User: The target is a thioesterase from a Chloroflexota bacterium.

Target sequence: MPDLTDKIQQGLKHEREWTVADCMLYSPGGDPSRATLSSPSMINELETTAMLGLDHLLPNDGFTVGFHVDIKHVAPAPPGARMKTTAELIEVSGTRFRFHVEAHDLDSGKLIGIGTHRRAAIFP

Starting nanobody, numbered sequentially along its chain: QVQLQESGGGLVQAGGSLRLSCATSTHLDSLQFVAWFRQAPGKEREFVAVLQIVPDSTDYANSVKNRFTISRDNAKNTVYLQMNSLKPEDTAVYYCAAGDRLFSVFNPRRISNWGQGTQVTVSS

Here is the predicted structure of the unmutated complex.
């Protein structure tokens, strides 16, 4: 097991701003007037936020893979919404990492998604 | 295969500014990301900034946050790195990189599309 850096500690936090793109939408009943951010796309952005905040700090060309998602999609986000996703490292156990993650509409502050995400380090 | 060409490097005094350009041979929308890395003498190539094309997201190394800004001009197929408040520690050869898989930004050995680099020298 390689030693982790002192930069990888509980409380490590990362955030991203992004725009809901057309390829991220789901249209219930095929109705484009109802298009909103899909749950899989929101989850992908939350995982990406955690990955981008952590992987560059790993020694020995390490990277992480996600293995657990427990995320609630609590409100819709419309096409073109500016989003803010956050990932905070809340537990480090060996080479496994647990994040608290949230997605918000950037302009209104409305909570769109919330939960936990777990990742494991791989060292080549 | 995408070709990348950096420009805009030079000699600047501490506290000064430079803007680097990375011209791509393809439309930016065909890429998943464009990133900047840098390599100081005797050191490994390190991540500086990434622009994820969809969903128009940016991310930065902690050492350059709030000083550097990555941006793009789709009409010119060009990505920029605006570098402000430069420090002698920022002295390096700066490389742009591009790919179709975001995960490769954290494993640069898997990135196959690099520019030739542009030298930035910050004098004290």
């Amino acid at each position: 097991m390689p030693d982790l850096t002192d930069k990888i500690q509980q409380g490590l936090k990362h955030e991203r701003e992004w725009t809901v793109a057309d390829c991220m939408l789901y249209s219930p009943g095929g109705d484009p007037s109802r298009a909103t951010l899909s749950s899989p796309s929101m989850i992908n952005e939350l995982e990406t936020t955690a990955m981008l905040g952590l992987d560059h700090l790993l020694p020995n060309d390490g990277f992480t893979v996600g293995f657990h998602v427990d995320i609630k999609h609590v409100a819709p986000a419309p096409p073109g919404a500016r989003m803010k996703t956050t990932a905070e490292l809340i537990e480090v156990s060996g080479t496994r990492f647990r994040f608290h993650v949230e997605a918000h509409d950037l302009d209104s502050g409305k909570l769109i998604g919330i939960g936990t995400h777990r990742r494991a380090a791989i060292f080549p | 295969q995408v070709q990348l060409q950096e420009s805009g490097g030079g000699l600047v005094q501490a506290g000064g500014s430079l803007r680097l350009s990375c011209a791509t041979s393809t439309h930016l929308d065909s890429l998943q990301f464009v990133a900047w890395f840098r390599q100081a003498p005797g050191k490994e190539r390190e991540f500086v900034a990434v622009l994820q094309i969809v969903p128009d997201s940016t991310d930065y190394a902690n050492s350059v946050k709030n000083r550097f800004t990555i941006s793009r001009d789709n009409a010119k197929n060009t990505v920029y790195l605006q570098m402000n408040s430069l420090k002698p520690e920022d002295t390096a050869v700066y490389y742009c990189a591009a790919g179709d898989r975001l995960f490769s930004v954290f494993n640069p050995r898997r990135i196959s599309n690099w520019g030739q680099g542009t030298q930035v020298t910050v004098s004290s």

All structures and effects here come from computation, not experiment.

In the binder's CDR3, Phe106 rests against target Leu52 and His56, while Arg109 has no steady partner. Is predicted binding stronger or weaker with F106H+R109K?

Model: Stronger, so this variant becomes the incumbent, the design that further mutations build on. His106 keeps both contacts, and Lys109 forms a salt bridge with target Asp61. Binder Arg110 also gains a hydrogen bond to that aspartate's backbone and leans on target Phe63. Anchoring this acidic loop probably helps, though neither mutation can be credited alone.

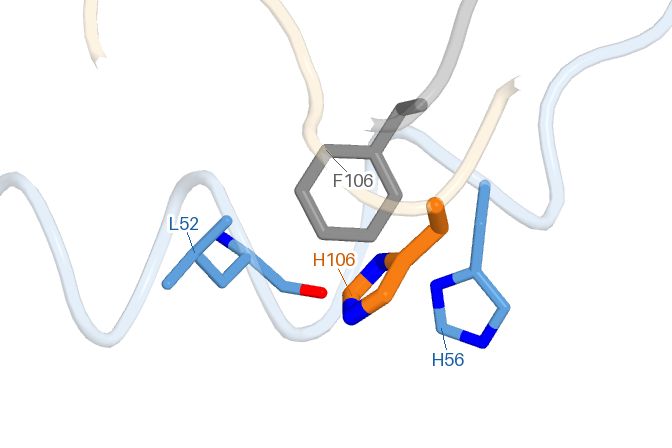
F106H near target Leu52 and His56 (blue), with the old side chain gray, the new one orange and the old binder laid onto the new pose. These views use one predicted model apiece and draw its polar contacts as dashes; some don't hold up in repeat predictions, and the text doesn't count them.

User: In CDR2, binder Asp56 has a backbone hydrogen bond with target Arg82, and Ser57 bonds to target Arg16 and the Glu17 backbone. Would D56A+S57N be expected to bind any differently from the incumbent?

Model: Yes, far more weakly in the prediction, which finds no reliable pose. Removing an acid near an arginine may hurt, as may replacing a compact hydroxyl with a larger amide.

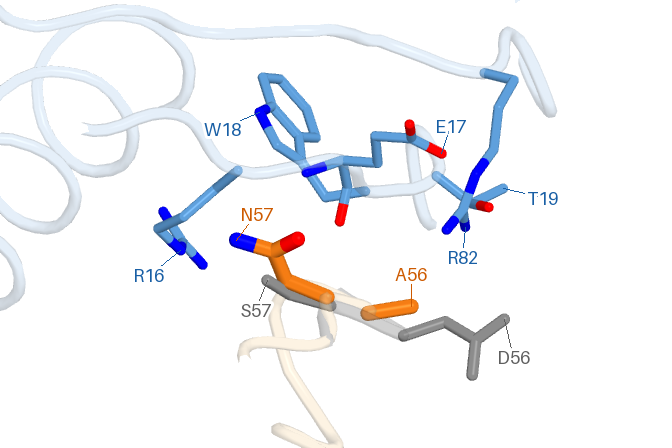
D56A+S57N laid onto the earlier pose, near target Arg16, Glu17 and Arg82.

User: Binder Asp59 hydrogen-bonds to target His14, Arg101 has no steady contact, and Ser104 grazes target Asp55. Would D59N+R101S+S104H make the modelled complex more or less stable?

Model: Less stable. Asn59 only brushes target His14, Glu15, Arg16 and Leu52, and neither Ser101 nor His104 finds a partner. Binder Arg110 also lets go of target Asp61 and Phe63, so the cost plausibly comes from both loops loosening.

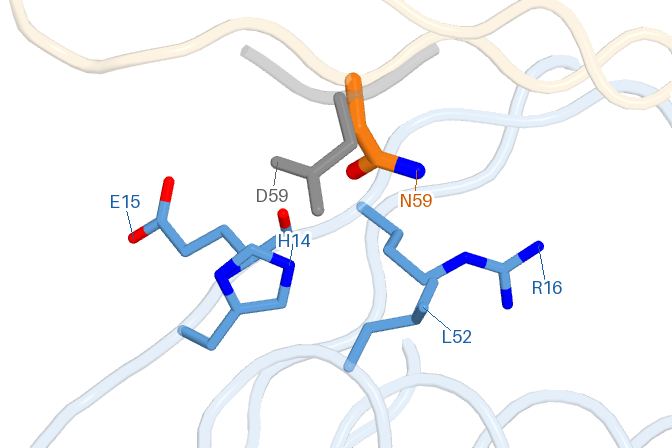
D59N with target His14, Glu15, Arg16 and Leu52.

User: Binder Gln52 hydrogen-bonds to target Arg16, and Asn107 to target Asp61. Is Q52E+N107K predicted to bind worse than the incumbent?

Model: No, they're comparable, and the incumbent stays. Glu52 forms a salt bridge with Arg16 but lies near the like charge of target Glu45. Lys107 touches Asp61 and bonds to the target backbone at Asp55 and Leu58. Meanwhile, binder Asp56, His106 and Arg110 lose their respective contacts with target Arg82, Leu52 and Asp61. Gains and losses seem to cancel.

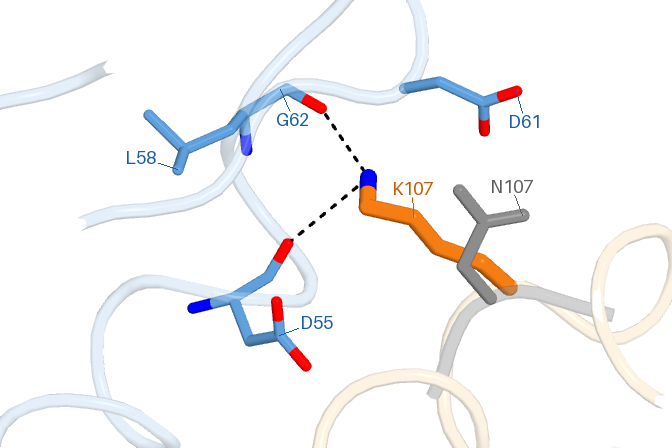
N107K with target Asp55, Leu58 and Asp61.

User: Binder Pro55 nestles against target Trp18, Met24 and Glu45, and shares a backbone hydrogen bond with target Thr19. With Gln52 holding target Arg16 and Ser104 skimming target Asp55, does Q52W+P55Y+S104Y do anything to computed binding?

Model: Yes, it weakens it greatly, leaving no dependable pose. Three large aromatic side chains may simply need more room than this surface offers.

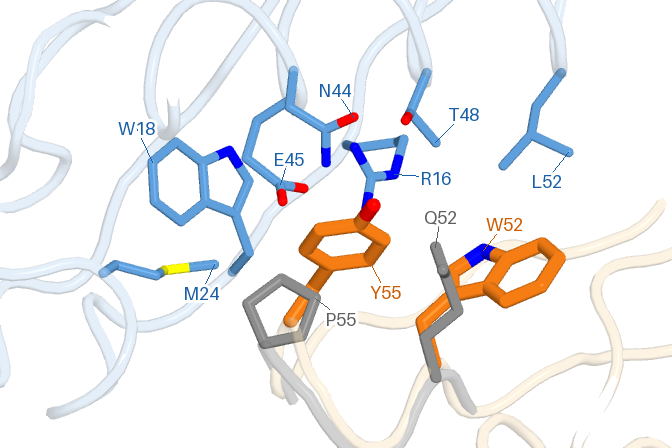
Q52W+P55Y laid onto the earlier pose, near target Arg16, Trp18, Met24 and Glu45.

User: Binder Pro55 and Ser57 lie along the target strand from Arg16 to Thr19, while His106 meets target Leu52 and His56. Is predicted binding preserved, improved or reduced after P55S+S57Q+H106M?

Model: Sharply reduced, and the binder cannot be placed with confidence. A long glutamine might crowd the strand, but any of the mutations could contribute.

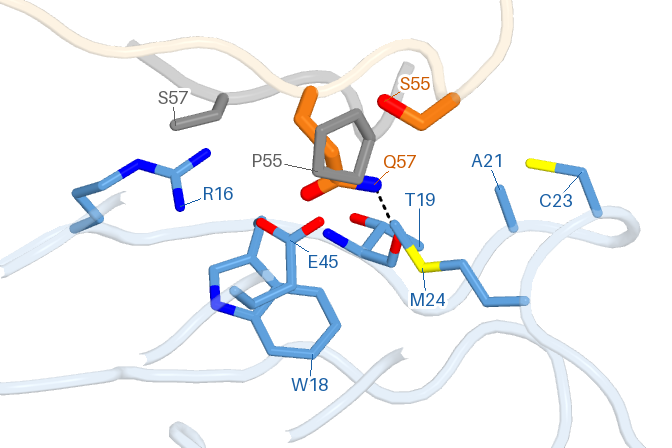
P55S+S57Q with target Arg16, Trp18, Thr19 and Met24.

User: D56Q+R101Q+H106Q replaces the binder's link to target Arg82, its unengaged Arg101, and its ring against target Leu52 and His56. Is modelled binding stronger or weaker?

Model: Much weaker, with no trustworthy pose to inspect. Glutamine supplies neither the charge of Asp56 nor the flat face of His106, and either loss could matter.

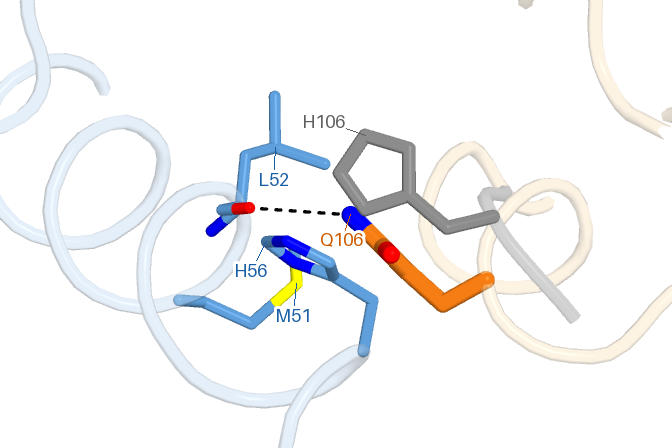
H106Q with target Met51, Leu52 and His56.

User: Binder Pro55 still touches target Trp18, Met24 and Glu45, and Ser57 bonds to target Arg16 and Glu17. Would P55L+S57L change predicted binding?

Model: Yes, it becomes far weaker, and no convincing complex emerges. Leucine might seem suited to tryptophan and methionine, but its bulk probably keeps the two backbones apart.

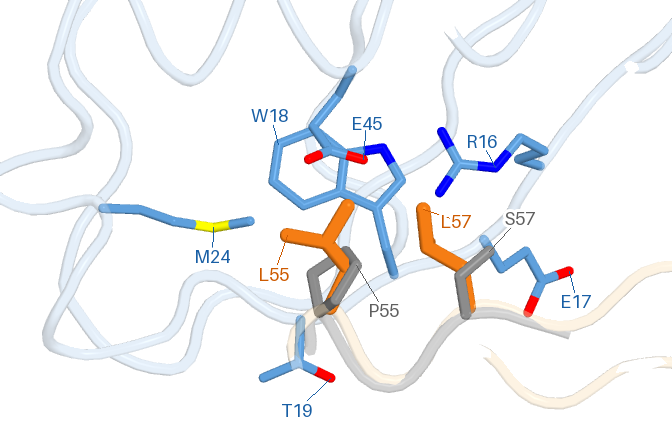
P55L+S57L laid onto the earlier pose, near target Arg16, Trp18 and Met24.

User: Binder Gln32, in CDR1, has no steady contact, Gln52 bonds to target Arg16, and Lys109 pairs with target Asp61. Would Q32G+Q52D+K109R make the computed complex more or less stable?

Model: Far more stable, and this is the new incumbent. Asp52 forms a salt bridge with Arg16, Arg109 keeps the one with Asp61, and Gly32 has no lasting contact. Binder Pro55 eases off target Trp18 and Glu45. The added charge pair is a plausible cause. Glutamate made it too without a net gain, so aspartate's shorter reach or the accompanying mutations may make the difference.

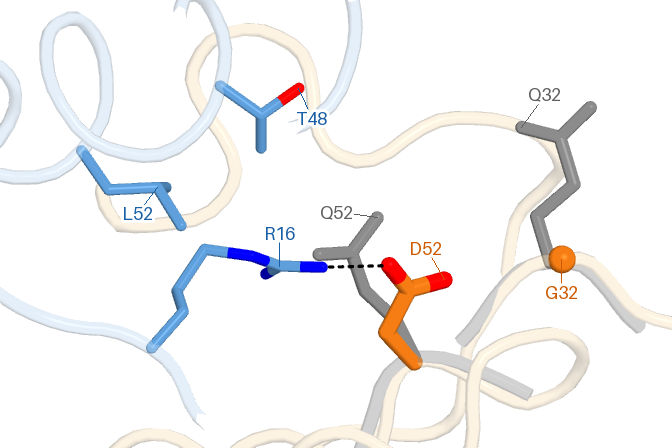
Q32G+Q52D with target Arg16, Thr48 and Leu52.

User: Now binder Asp52 pairs with target Arg16, Ser57 bonds to the target's Glu17 backbone and touches its Trp18, and Ser104 bonds to target Asp55. Is D52N+S57R+S104G expected to bind worse than the incumbent?

Model: Yes, far worse, with no reliable placement. Neutralizing the acid would remove the salt bridge, while Arg57 would bring bulk and positive charge close to target Arg16.

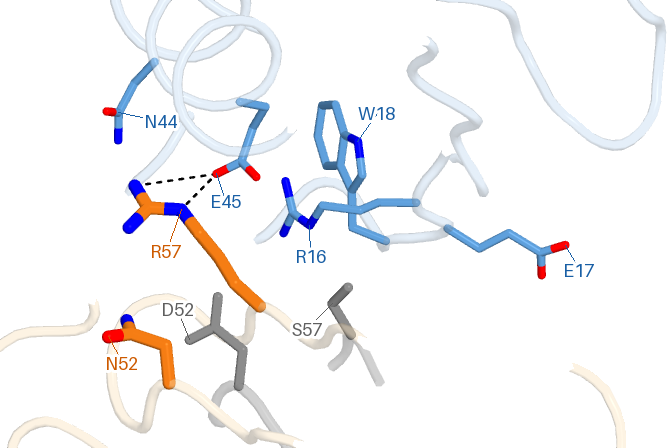
D52N+S57R with target Arg16, Glu17 and Trp18.

User: Binder Ser57 contacts target Glu17 and Trp18, Phe103 lies against target Phe63, and Asn107 bonds to target Asp61. Does S57A+F103I+N107K affect predicted binding at all?

Model: Yes, it weakens it greatly, and the pose shifts. Ala57 meets target Arg16, but Ile103 holds nothing steadily. Lys107 pairs with target Asp55 and bonds to the target backbone at Pro59 and Gly62, while binder Arg109 and Arg110 both release Asp61. Losing that anchor and the aromatic contact likely outweighs the new bonds.

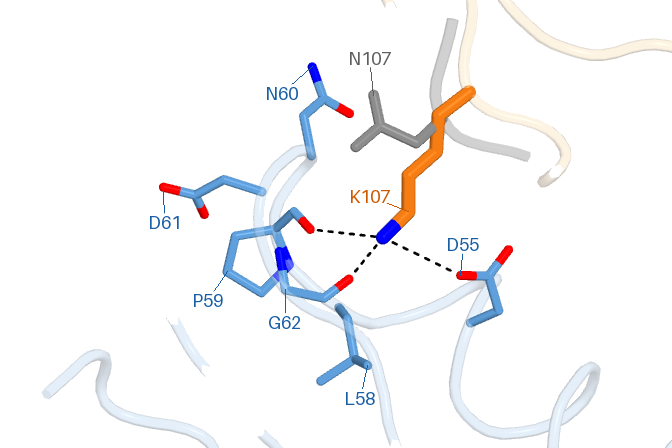
N107K with target Asp55, Pro59, Asp61 and Gly62.

User: Binder Pro55 contacts target Thr19 and Met24, Ser57 meets target Glu17 and Trp18, and Ser104 bonds to target Asp55. Is modelled binding preserved, improved or reduced following P55A+S57A+G104 in place of serine, that is, P55A+S57A+S104G?

Model: Improved, making this the incumbent. Ala55 keeps the backbone bond with Thr19, Ala57 rests on Trp18, and Gly104 has no steady partner. Binder Asp56 gains a salt bridge with target Arg82. Small neighbours may let that aspartate settle into place, offsetting the lost contacts, though the mutations' separate effects are unknown.

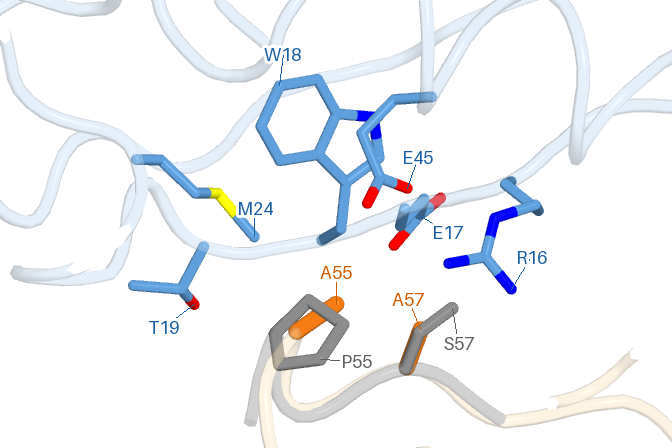
P55A+S57A with target Glu17, Trp18, Thr19 and Met24.

User: Binder Ala55 bonds to target Thr19, Ala57 touches target Trp18, and His106 sits against target Leu52 and His56. Is predicted binding stronger or weaker with A55P+A57S+H106F?

Model: Far weaker, with no credible pose. All three residues made contacts in the starting design, so contacts don't explain this. Their value may depend on the surrounding sequence.

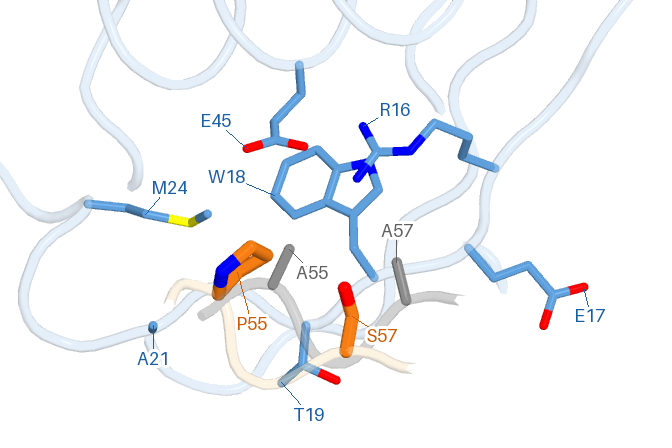
A55P+A57S with target Glu17, Trp18, Thr19 and Met24.

User: Binder Ala55 pairs with the backbone of target Thr19, while Asn107 and Arg109 both hold target Asp61. Would A55P+N107K+R109G be expected to bind any differently?

Model: Yes, it is predicted to bind much more weakly. Pro55 keeps the backbone bond and adds contact with target Met24. Lys107 turns to the target's Asn60 and the backbone of its Asp55 and Leu58, and Gly109 engages nothing. Giving up both side-chain bonds to Asp61 is the likeliest cost.

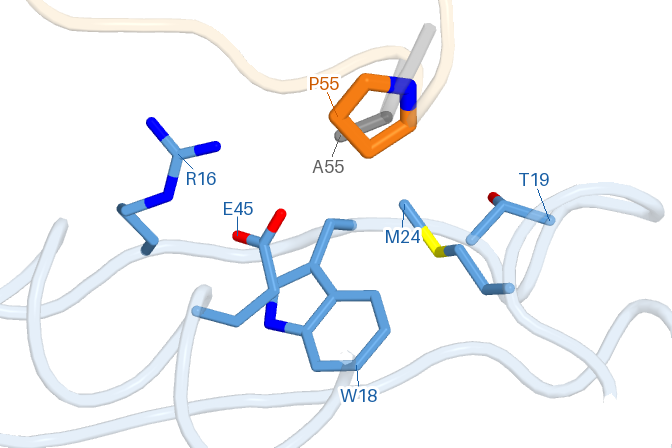
A55P with target Trp18, Thr19 and Met24.

User: Binder Ala57 rests on target Trp18, Val105 brushes target Leu52, and Arg109 pairs with target Asp61. Would A57V+V105A+R109L make the modelled complex more or less stable?

Model: Much less stable, and its arrangement is uncertain. Leucine cannot replace the salt bridge, and a branched valine may fit poorly against the strand.

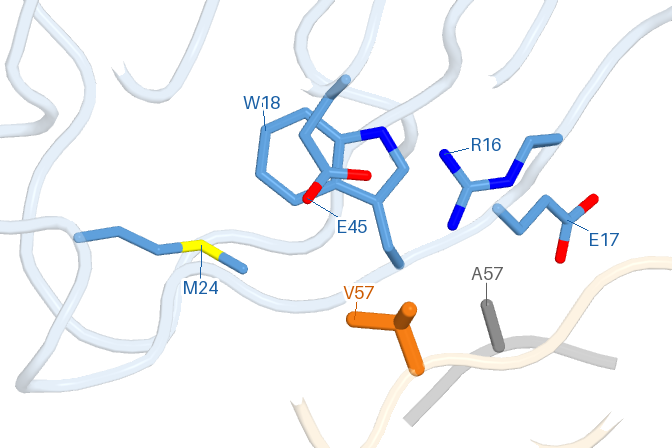
A57V with target Arg16, Glu17 and Trp18.

User: Which design comes out best overall?

Model: The incumbent produced by P55A+S57A+S104G. It differs from the start by Q32G+Q52D+P55A+S57A+S104G+F106H, with position 109 back at arginine. Its predicted binding is far better than the starting design's, and its interface is modelled with confidence.

Final sequence: QVQLQESGGGLVQAGGSLRLSCATSTHLDSLGFVAWFRQAPGKEREFVAVLDIVADATDYANSVKNRFTISRDNAKNTVYLQMNSLKPEDTAVYYCAAGDRLFGVHNPRRISNWGQGTQVTVSS

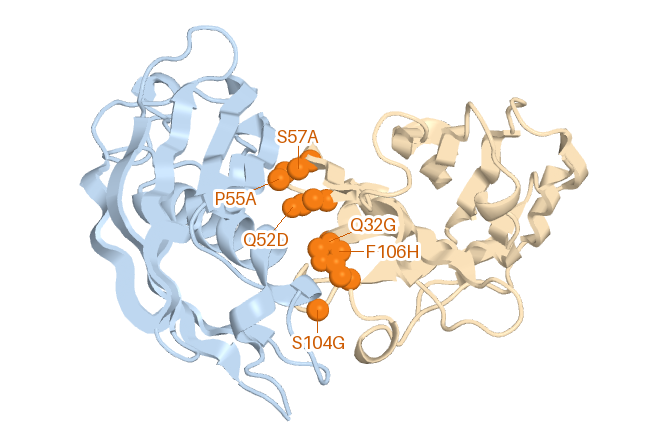
The final complex, with the target pale blue, the binder pale orange and side chains that differ from the start as orange spheres.

User: What does this target want from a binder?

Model: The predictions favor two anchors with complementary charges. In the binder's CDR2, the acids Asp52 and Asp56 pair with target Arg16 and Arg82, although Asp52 also lies near the like charge of target Glu45. Small residues suit binder positions 55 and 57, where alanines allow the backbone bond to target Thr19 and contact with target Trp18.

In CDR3, they favor surrounding target Asp61 with a hydrogen-bonding Asn107, a positive residue at 109, and Arg110. Rings complete the interface, with binder Phe103 against target Phe63 and binder His106 against the target's helical Leu52 and His56.

They argue against bulky residues at binder positions 55 and 57, removing the charge at 52, 56 or 109, and replacing the rings at 103 and 106. Lysine at 107 never accompanies a gain. Because every variant combines mutations, these preferences are inferences about residues acting together.